# Substitutions in a nanobody against a DUF2383 domain-containing protein

The target was a DUF2383 domain-containing protein from unclassified Thermoplasmatales, or possibly one domain of it: MTTLDNSIVFKHVLDALIDISSRKTTLGHAVSTMNHIIKQLEDKYDFLKHVEVNDTRFIEQDESVSVMRDLNNIKSNRLGDALYDIIRTMNIALGKDAGYFFIKELKNNLQDNYITSFEDMGLDLGLMQLEHEIKELTKKIQK

The starting binder was a nanobody of 113 residues: QVQLQESGGGLVQPGGSLRLSCAASGTGRLLIDMGWYRQAPGKERELVASITLSLFIKYAESVEGRFTISRDNVKNTLYLQMNSLKPEDTAMYYCRDEETDSWGQGTQVTVSS

Predicted starting complex, target first:
């Protein structure tokens, strides 16, 4: 386990989100959804203007996400808040069936590589997955 | 627990306009999937418009072209611009957080000649 630059961690989380979402949908749909989410959140998190998401089928890039190193200047807790909102929004966009274990899949994809960075960001993927499961159970009971 | 408070309702003549607001409080997190519903006396509550942060706005067929849903993610506030109002739009209008199934208390819209 090593502490990485926040811009690298941010990029890798978004790459993982696209990878998982593309397996459940398509790469084009995953990229389009991520772009829409980022655009909707730019008013709240202005640093998202420095995040670029591209469909790799149409450009000469190995990875969909580009992040400027200027994100290293943003406070970890602000980056964590943005990631939290992005992860929740992607999860909800997948629907209740495909999205039920989405956050757990993200955690498994990232393994233990970013534990310290996530602590600094206030981001706990295990807790996020548990919270999602509780909300889904509560909806079933109330219906 | 999220708390939702609607405002902006009132009495308006046919053809008039109103703008409803729904302020969210009791949470530090952005609400992702939200909607406006309405209920006329003796009728079931029905969806008027919904908006998710990810992509989609949906409108009931009866209001499409006349109503516009929008949101302010900084203020965590949902809006409904209602134009060309008709008497059949008379109802109590409710804001809903779809993720937690939380409702506001409603704001009355009355359209009368």
């Amino acid at each position: 386990m090593t502490t990485l630059d926040n811009s690298i961690v941010f990029k890798h989380v978004l790459d993982a989100l696209i990878d998982i979402s593309s397996r459940k949908t398509t790469l084009g749909h995953a990229v389009s959804t991520m772009n829409h989410i980022i655009k909707q959140l730019e008013d709240k998190y202005d640093f998202l203007k420095h995040v670029e998401v591209n469909d790799t089928r149409f450009i000469e890039q190995d990875e969909s996400v580009s992040v400027m190193r200027d994100l290293n200047n943003i406070k970890s807790n602000r980056l964590g808040d943005a990631l939290y909102d992005i992860i929740r929004t992607m999860n909800i966009a997948l629907g209740k069936d495909a999205g039920y274990f989405f956050i757990k899949e993200l955690k498994n994809n990232l393994q233990d590589n970013y534990i310290t960075s996530f602590e600094d960001m206030g981001l706990d993927l295990g807790l996020m997955q548990l919270e999602h499961e509780i909300k889904e159970l509560t909806k079933k009971i109330q219906k | 627990q999220v708390q939702l408070q609607e405002s902006g309702g009132g009495l308006v003549q046919p053809g008039g306009s109103l703008r409803l607001s729904c302020a969210a409080s009791g949470t530090g997190r952005l609400l992702i999937d939200m909607g406006w519903y309405r209920q006329a006396p003796g009728k079931e509550r029905e969806l008027v418009a919904s908006i998710t942060l990810s992509l989609f706005i949906k409108y009931a067929e009866s209001v499409e072209g006349r109503f516009t849903i929008s949101r302010d993610n900084v203020k965590n506030t949902l809006y409904l611009q209602m134009n060309s109002l008709k008497p059949e739009d008379t109802a109590m209008y409710y804001c809903r957080d779809e993720e937690t199934d939380s409702w506001g208390q409603g704001t009355q819209v009355t359209v009368s000649s």

The site lay mostly on helices. From the binder's CDR1, Arg29 formed a salt bridge with target Asp81, while Ile32 rested against target Arg88, Thr89 and Ile92. From CDR2, Leu53 lay against target Gln40, Leu41 and Thr89, with Leu55 on target His36. In CDR3, Glu99 paired with target Arg88 and Lys135. Residues are numbered sequentially along each chain, not by an antibody scheme.

None of these binders was made or assayed; structures and binding effects alike were computed.

1. The first mutant, L30I+L55F, was predicted to bind worse than the starting design, which remained the incumbent. Binder Leu30 had made a backbone hydrogen bond to target Arg88, and binder Leu55 had leaned on target His36. The mutant could not be placed reliably, so its contacts offered no explanation, and neither substitution could be blamed alone.

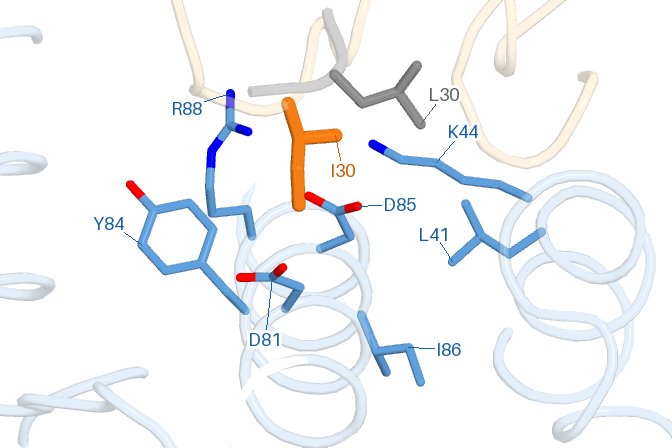
L30I laid onto the earlier pose, with the old side chain gray, the new one orange, and target residues including Lys44, Asp85 and Arg88 blue. Each close-up shows one of several predicted models, with close polar atoms joined by dashes; the text counts only contacts that most of the models share.

2. For S54G+F56L, both in CDR2, the predicted effect was positive, and this mutant became the incumbent. Binder Ser54 had formed a backbone hydrogen bond to target His36, whereas glycine only grazed target Gln40. Position 56 made no lasting target contact before or after, but binder Leu55 gained packing against target Ile37. Glycine may have let the loop settle differently, although the two substitutions were not separated.

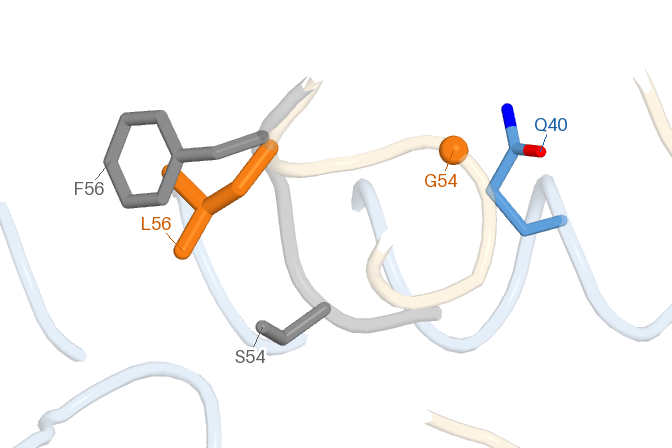
S54G+F56L near target Gln40, with the old binder laid onto the new pose.

3. Next came T52Y+L55H, whose predicted affinity was far lower. In the incumbent's CDR2, Thr52 touched target Ile92, and Leu55 covered target His36 and Ile37. No dependable pose emerged for the mutant. Tyrosine may have been too bulky, or histidine too polar, but the pair left that question open.

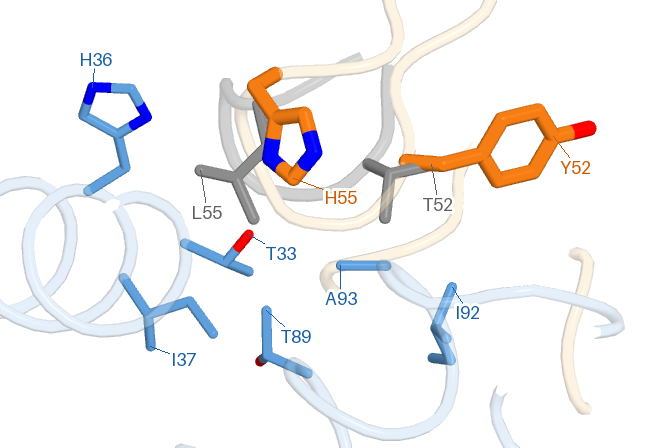
T52Y+L55H laid onto the earlier pose, near target His36, Ile37 and Ile92.

4. T52V was predicted to be beneficial and was carried forward. Valine has nearly the shape of threonine, with a methyl in place of the hydroxyl, and it kept the contact with target Ile92. A wholly nonpolar side chain probably suited that hydrophobic neighbor better. Elsewhere, binder Leu56 came to rest on target Ala93, and binder Arg29 gained a hydrogen bond to target Tyr84.

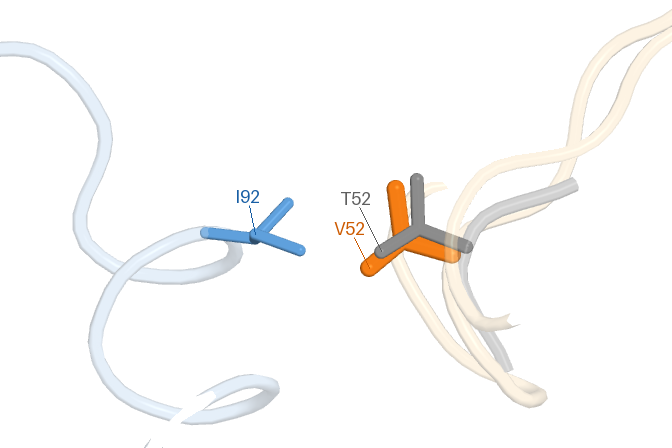
T52V beside target Ile92.

5. At the same position, V52I had a negative predicted effect, so valine stayed. Isoleucine still met target Ile92, but binder Leu56 lost its contact with target Ala93. The extra carbon may have nudged the loop away from the helix, suggesting that size mattered here as well as hydrophobicity.

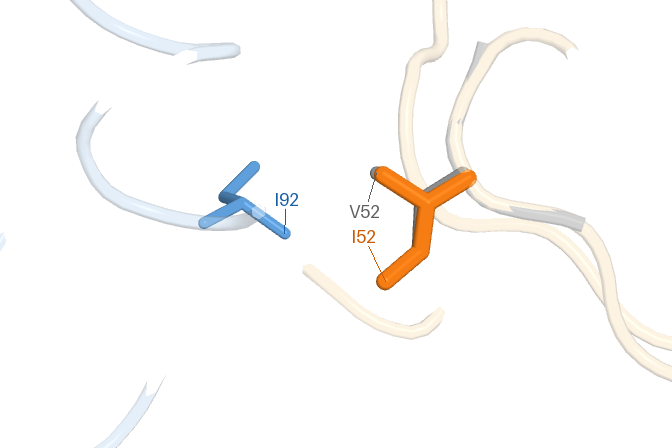
V52I next to target Ile92.

6. The CDR2 mutant G54R was predicted to bind far worse. Where glycine had scarcely reached target Gln40, arginine packed against it, made a backbone hydrogen bond to it and formed a salt bridge with target Asp43. However, binder Leu53 lost target Ile37, and binder Ile32 exchanged target Ile92 for Asp85. The new polar contacts apparently came at the expense of more valuable hydrophobic packing.

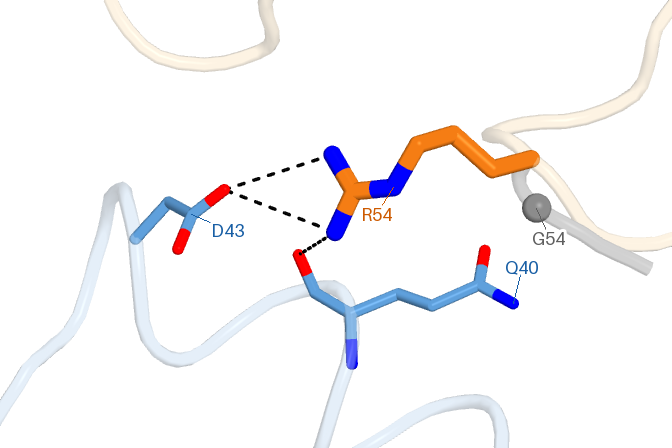
G54R with target Gln40 and Asp43.

7. In CDR1, L30R was predicted to be strongly deleterious. Binder Leu30 had lain against target Asp85 and made a backbone hydrogen bond to target Arg88. With arginine there was no trustworthy pose to inspect. Although Asp85 offered an opposite charge, a long cationic side chain may have fitted poorly in a region that also held target Lys44 and Arg88.

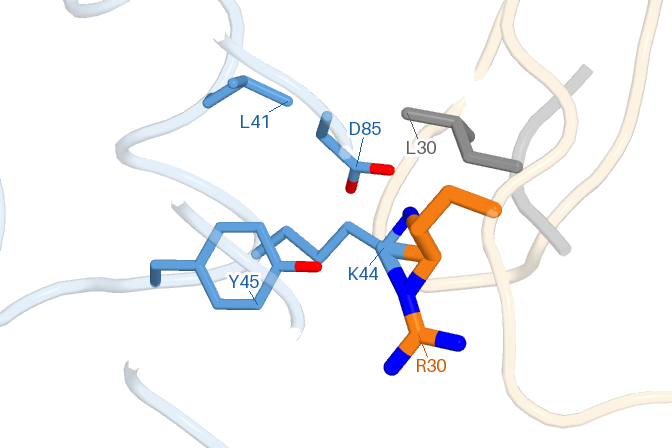
L30R among target Leu41, Lys44, Tyr45 and Asp85.

8. With L55N, predicted affinity was much lower. Binder Leu55 had spanned target His36 and Ile37; asparagine stayed on His36 and hydrogen-bonded to it, but gave up Ile37. Binder Asp72, in the framework, also came near the like charge of target Asp43. The hydrogen bond seemed a poor exchange for leucine's nonpolar contact.

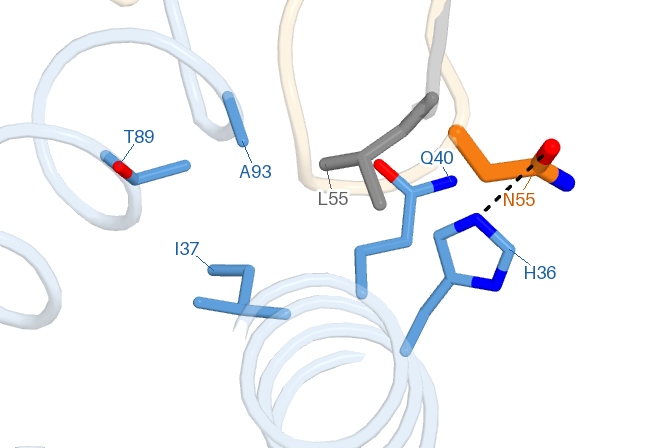
L55N with surrounding target residues, including His36, Ile37 and Gln40.

9. The substitution R29N had a strongly negative predicted effect. In the incumbent's CDR1, Arg29 lay against target Tyr84 and hydrogen-bonded to it. The mutant's placement was uncertain, so one could only infer that asparagine lacked the reach, the positive charge, or both.

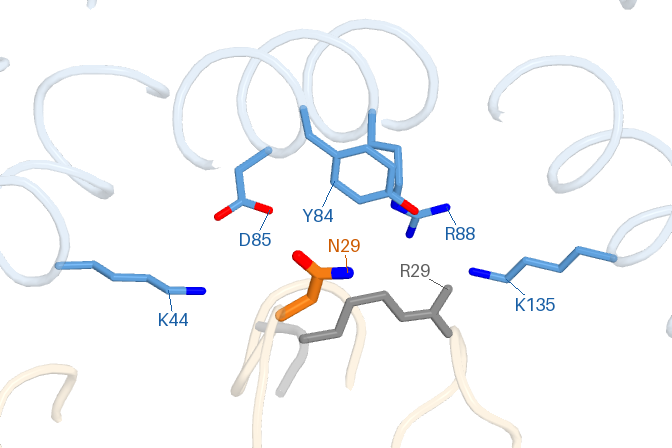
R29N near target Tyr84, Asp85 and Arg88.

10. R29K was predicted to be neutral, and the incumbent kept its arginine. Lysine preserved the packing against target Tyr84 without the hydrogen bond. Set beside the asparagine result, this suggested that a long, positively charged side chain mattered more than that particular bond.

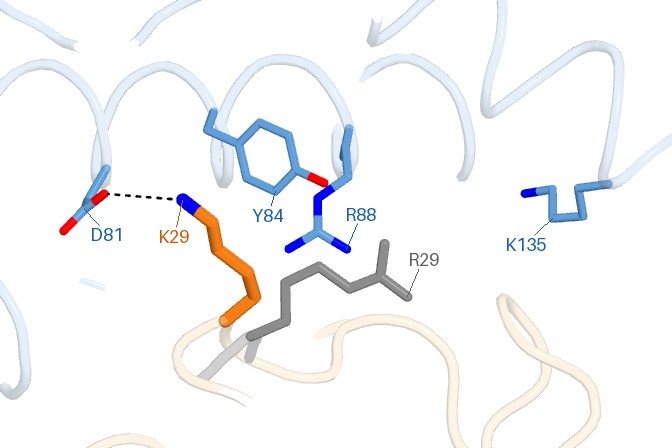
R29K with target Asp81, Tyr84, Arg88 and Lys135.

11. In CDR3, E99L left predicted affinity about the same and was not adopted. Binder Glu99 had formed salt bridges with target Arg88 and Lys135 and touched target Ile92, while leucine made only glancing contacts. CDR1 rearranged too: among other shifts, binder Arg29 paired with target Asp81, and binder Leu30 met target Lys44. Either those gains compensated, or the original salt bridges contributed little, as often happens when water competes for charged groups.

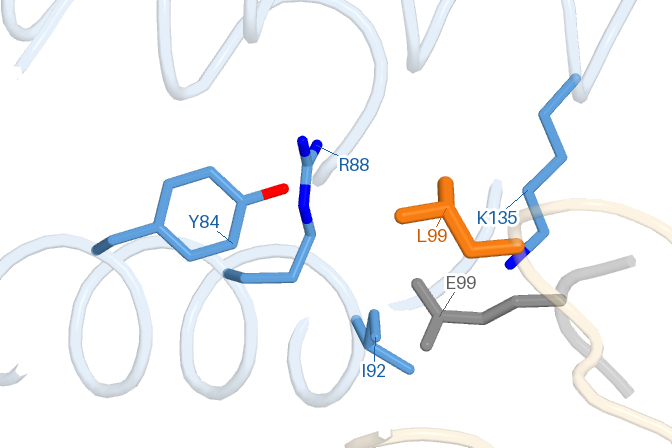
E99L among target Tyr84, Arg88, Ile92 and Lys135.

12. The double mutant L53G+G54W was predicted to bind much worse. Binder Leu53 had nestled among target Ile37, Gln40, Leu41 and Thr89. The mutant removed that side chain and put the largest residue next door, where glycine had been. Either change could plausibly have disrupted CDR2, and no reliable pose was available to distinguish them.

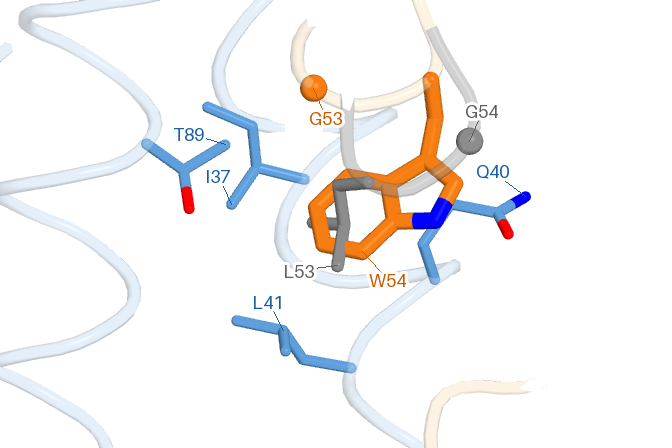
L53G+G54W with target Ile37, Gln40, Leu41 and Thr89.

13. G54V was predicted to be highly deleterious. Valine packed against target Gln40, which glycine had only brushed, and binder Arg29 traded its hydrogen bond to target Tyr84 for a salt bridge with target Asp81. These contacts did not explain so large a penalty. Together with G54R, the result suggested that the loop needed a very small residue here, or a backbone shape that glycine adopts easily.

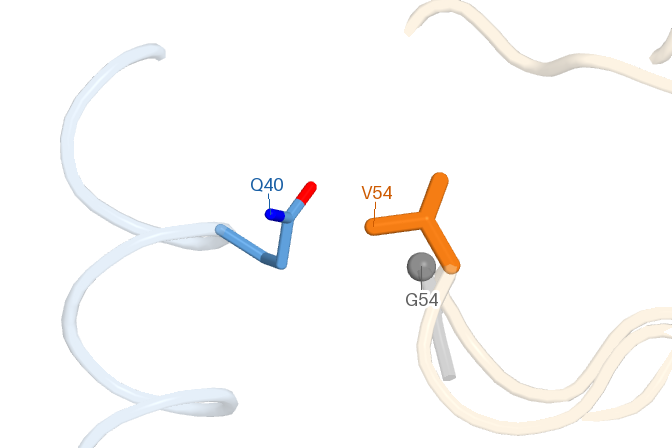
G54V beside target Gln40.

14. For L53T, predicted affinity was lower. Threonine only skimmed target Gln40, Leu41 and Thr89 and no longer reached target Ile37, all of which leucine had contacted. Binder Asp72 again approached target Asp43. The shorter, more polar side chain probably left this partly hydrophobic patch underfilled.

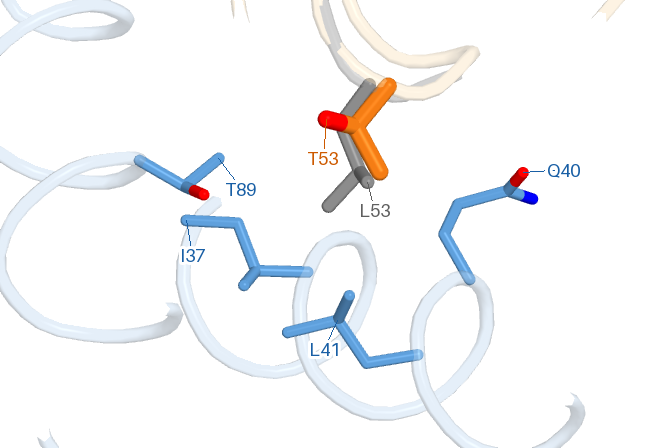
L53T among target Ile37, Gln40, Leu41 and Thr89.

15. The CDR3 substitution D101F had a strongly positive predicted effect, and the mutant became the incumbent. Binder Asp101 had hardly reached target Gln142. Phenylalanine lay against target Lys135, Thr138, Lys139 and Gln142, and binder Arg96 gained a hydrogen bond to that glutamine. Although these target residues are charged or polar, lysine's methylene chain and threonine's methyl offer nonpolar surface, which the ring probably covered.

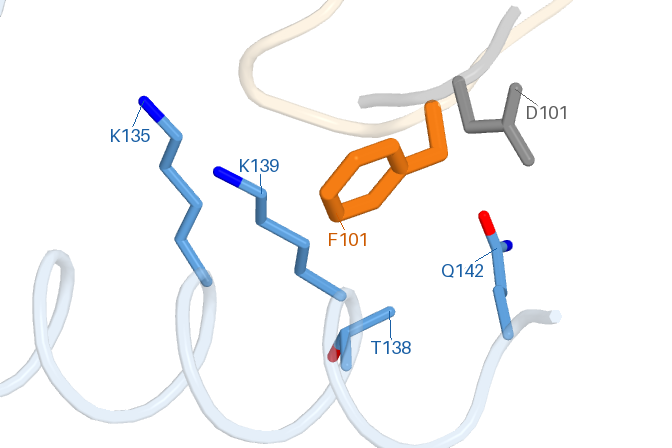
D101F with target Lys135, Thr138, Lys139 and Gln142.

16. F101E was predicted to bind far worse, and phenylalanine was retained. Glutamate made only marginal contact with target Thr138, Lys139 and Gln142, and binder Arg96 lost its hydrogen bond to Gln142. Neither acidic residue at this position formed a salt bridge with the nearby target lysines, which supported the view that this patch favored packing over opposite charge.

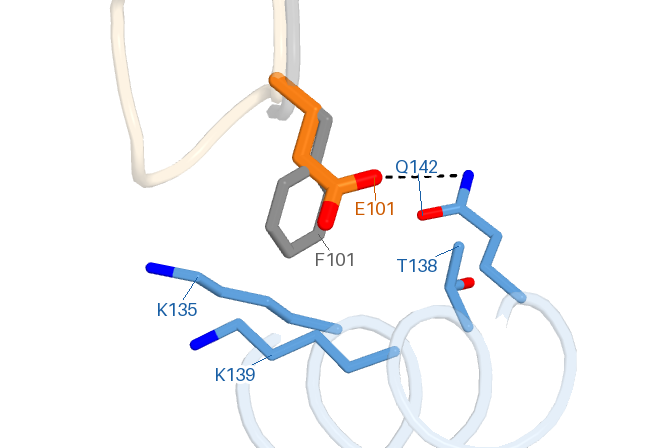
F101E with target Lys135, Thr138, Lys139 and Gln142.

The best design overall was mutant 15, which carried T52V+S54G+F56L+D101F. It was predicted to bind far better than the starting nanobody, and its interface was modelled with confidence.

Its sequence was: QVQLQESGGGLVQPGGSLRLSCAASGTGRLLIDMGWYRQAPGKERELVASIVLGLLIKYAESVEGRFTISRDNVKNTLYLQMNSLKPEDTAMYYCRDEETFSWGQGTQVTVSS

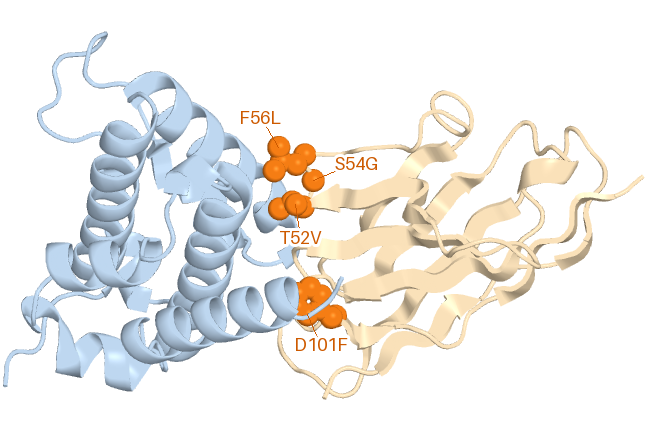
The whole final complex, with the target pale blue, the binder pale orange and the side chains of T52V+S54G+F56L+D101F as orange spheres.

What the predictions favored against this target was chiefly well-fitted nonpolar contact in two places. In the binder's CDR2, that meant a compact Val52 on target Ile92, Leu53 among target Ile37, Gln40, Leu41 and Thr89, and Leu55 across target His36 and Ile37, with glycine between the two leucines. Binder Leu56 touched target Ala93, though its contribution was never isolated. In CDR3, they favored the aromatic Phe101 against target Lys135, Thr138, Lys139 and Gln142.

In support, the predictions favored a long cationic side chain at binder position 29, either arginine or lysine, against target Tyr84, and the retention of binder Leu30 beside target Asp85. Binder position 99 accepted either glutamate or leucine. The choices to avoid in the binder were asparagine at 29, arginine at 30, bulk beyond valine at 52, larger residues such as valine or arginine at 54, small polar residues at 53 or 55, and acids at 101. An added salt bridge or hydrogen bond did not raise predicted affinity when hydrophobic packing was lost along with it.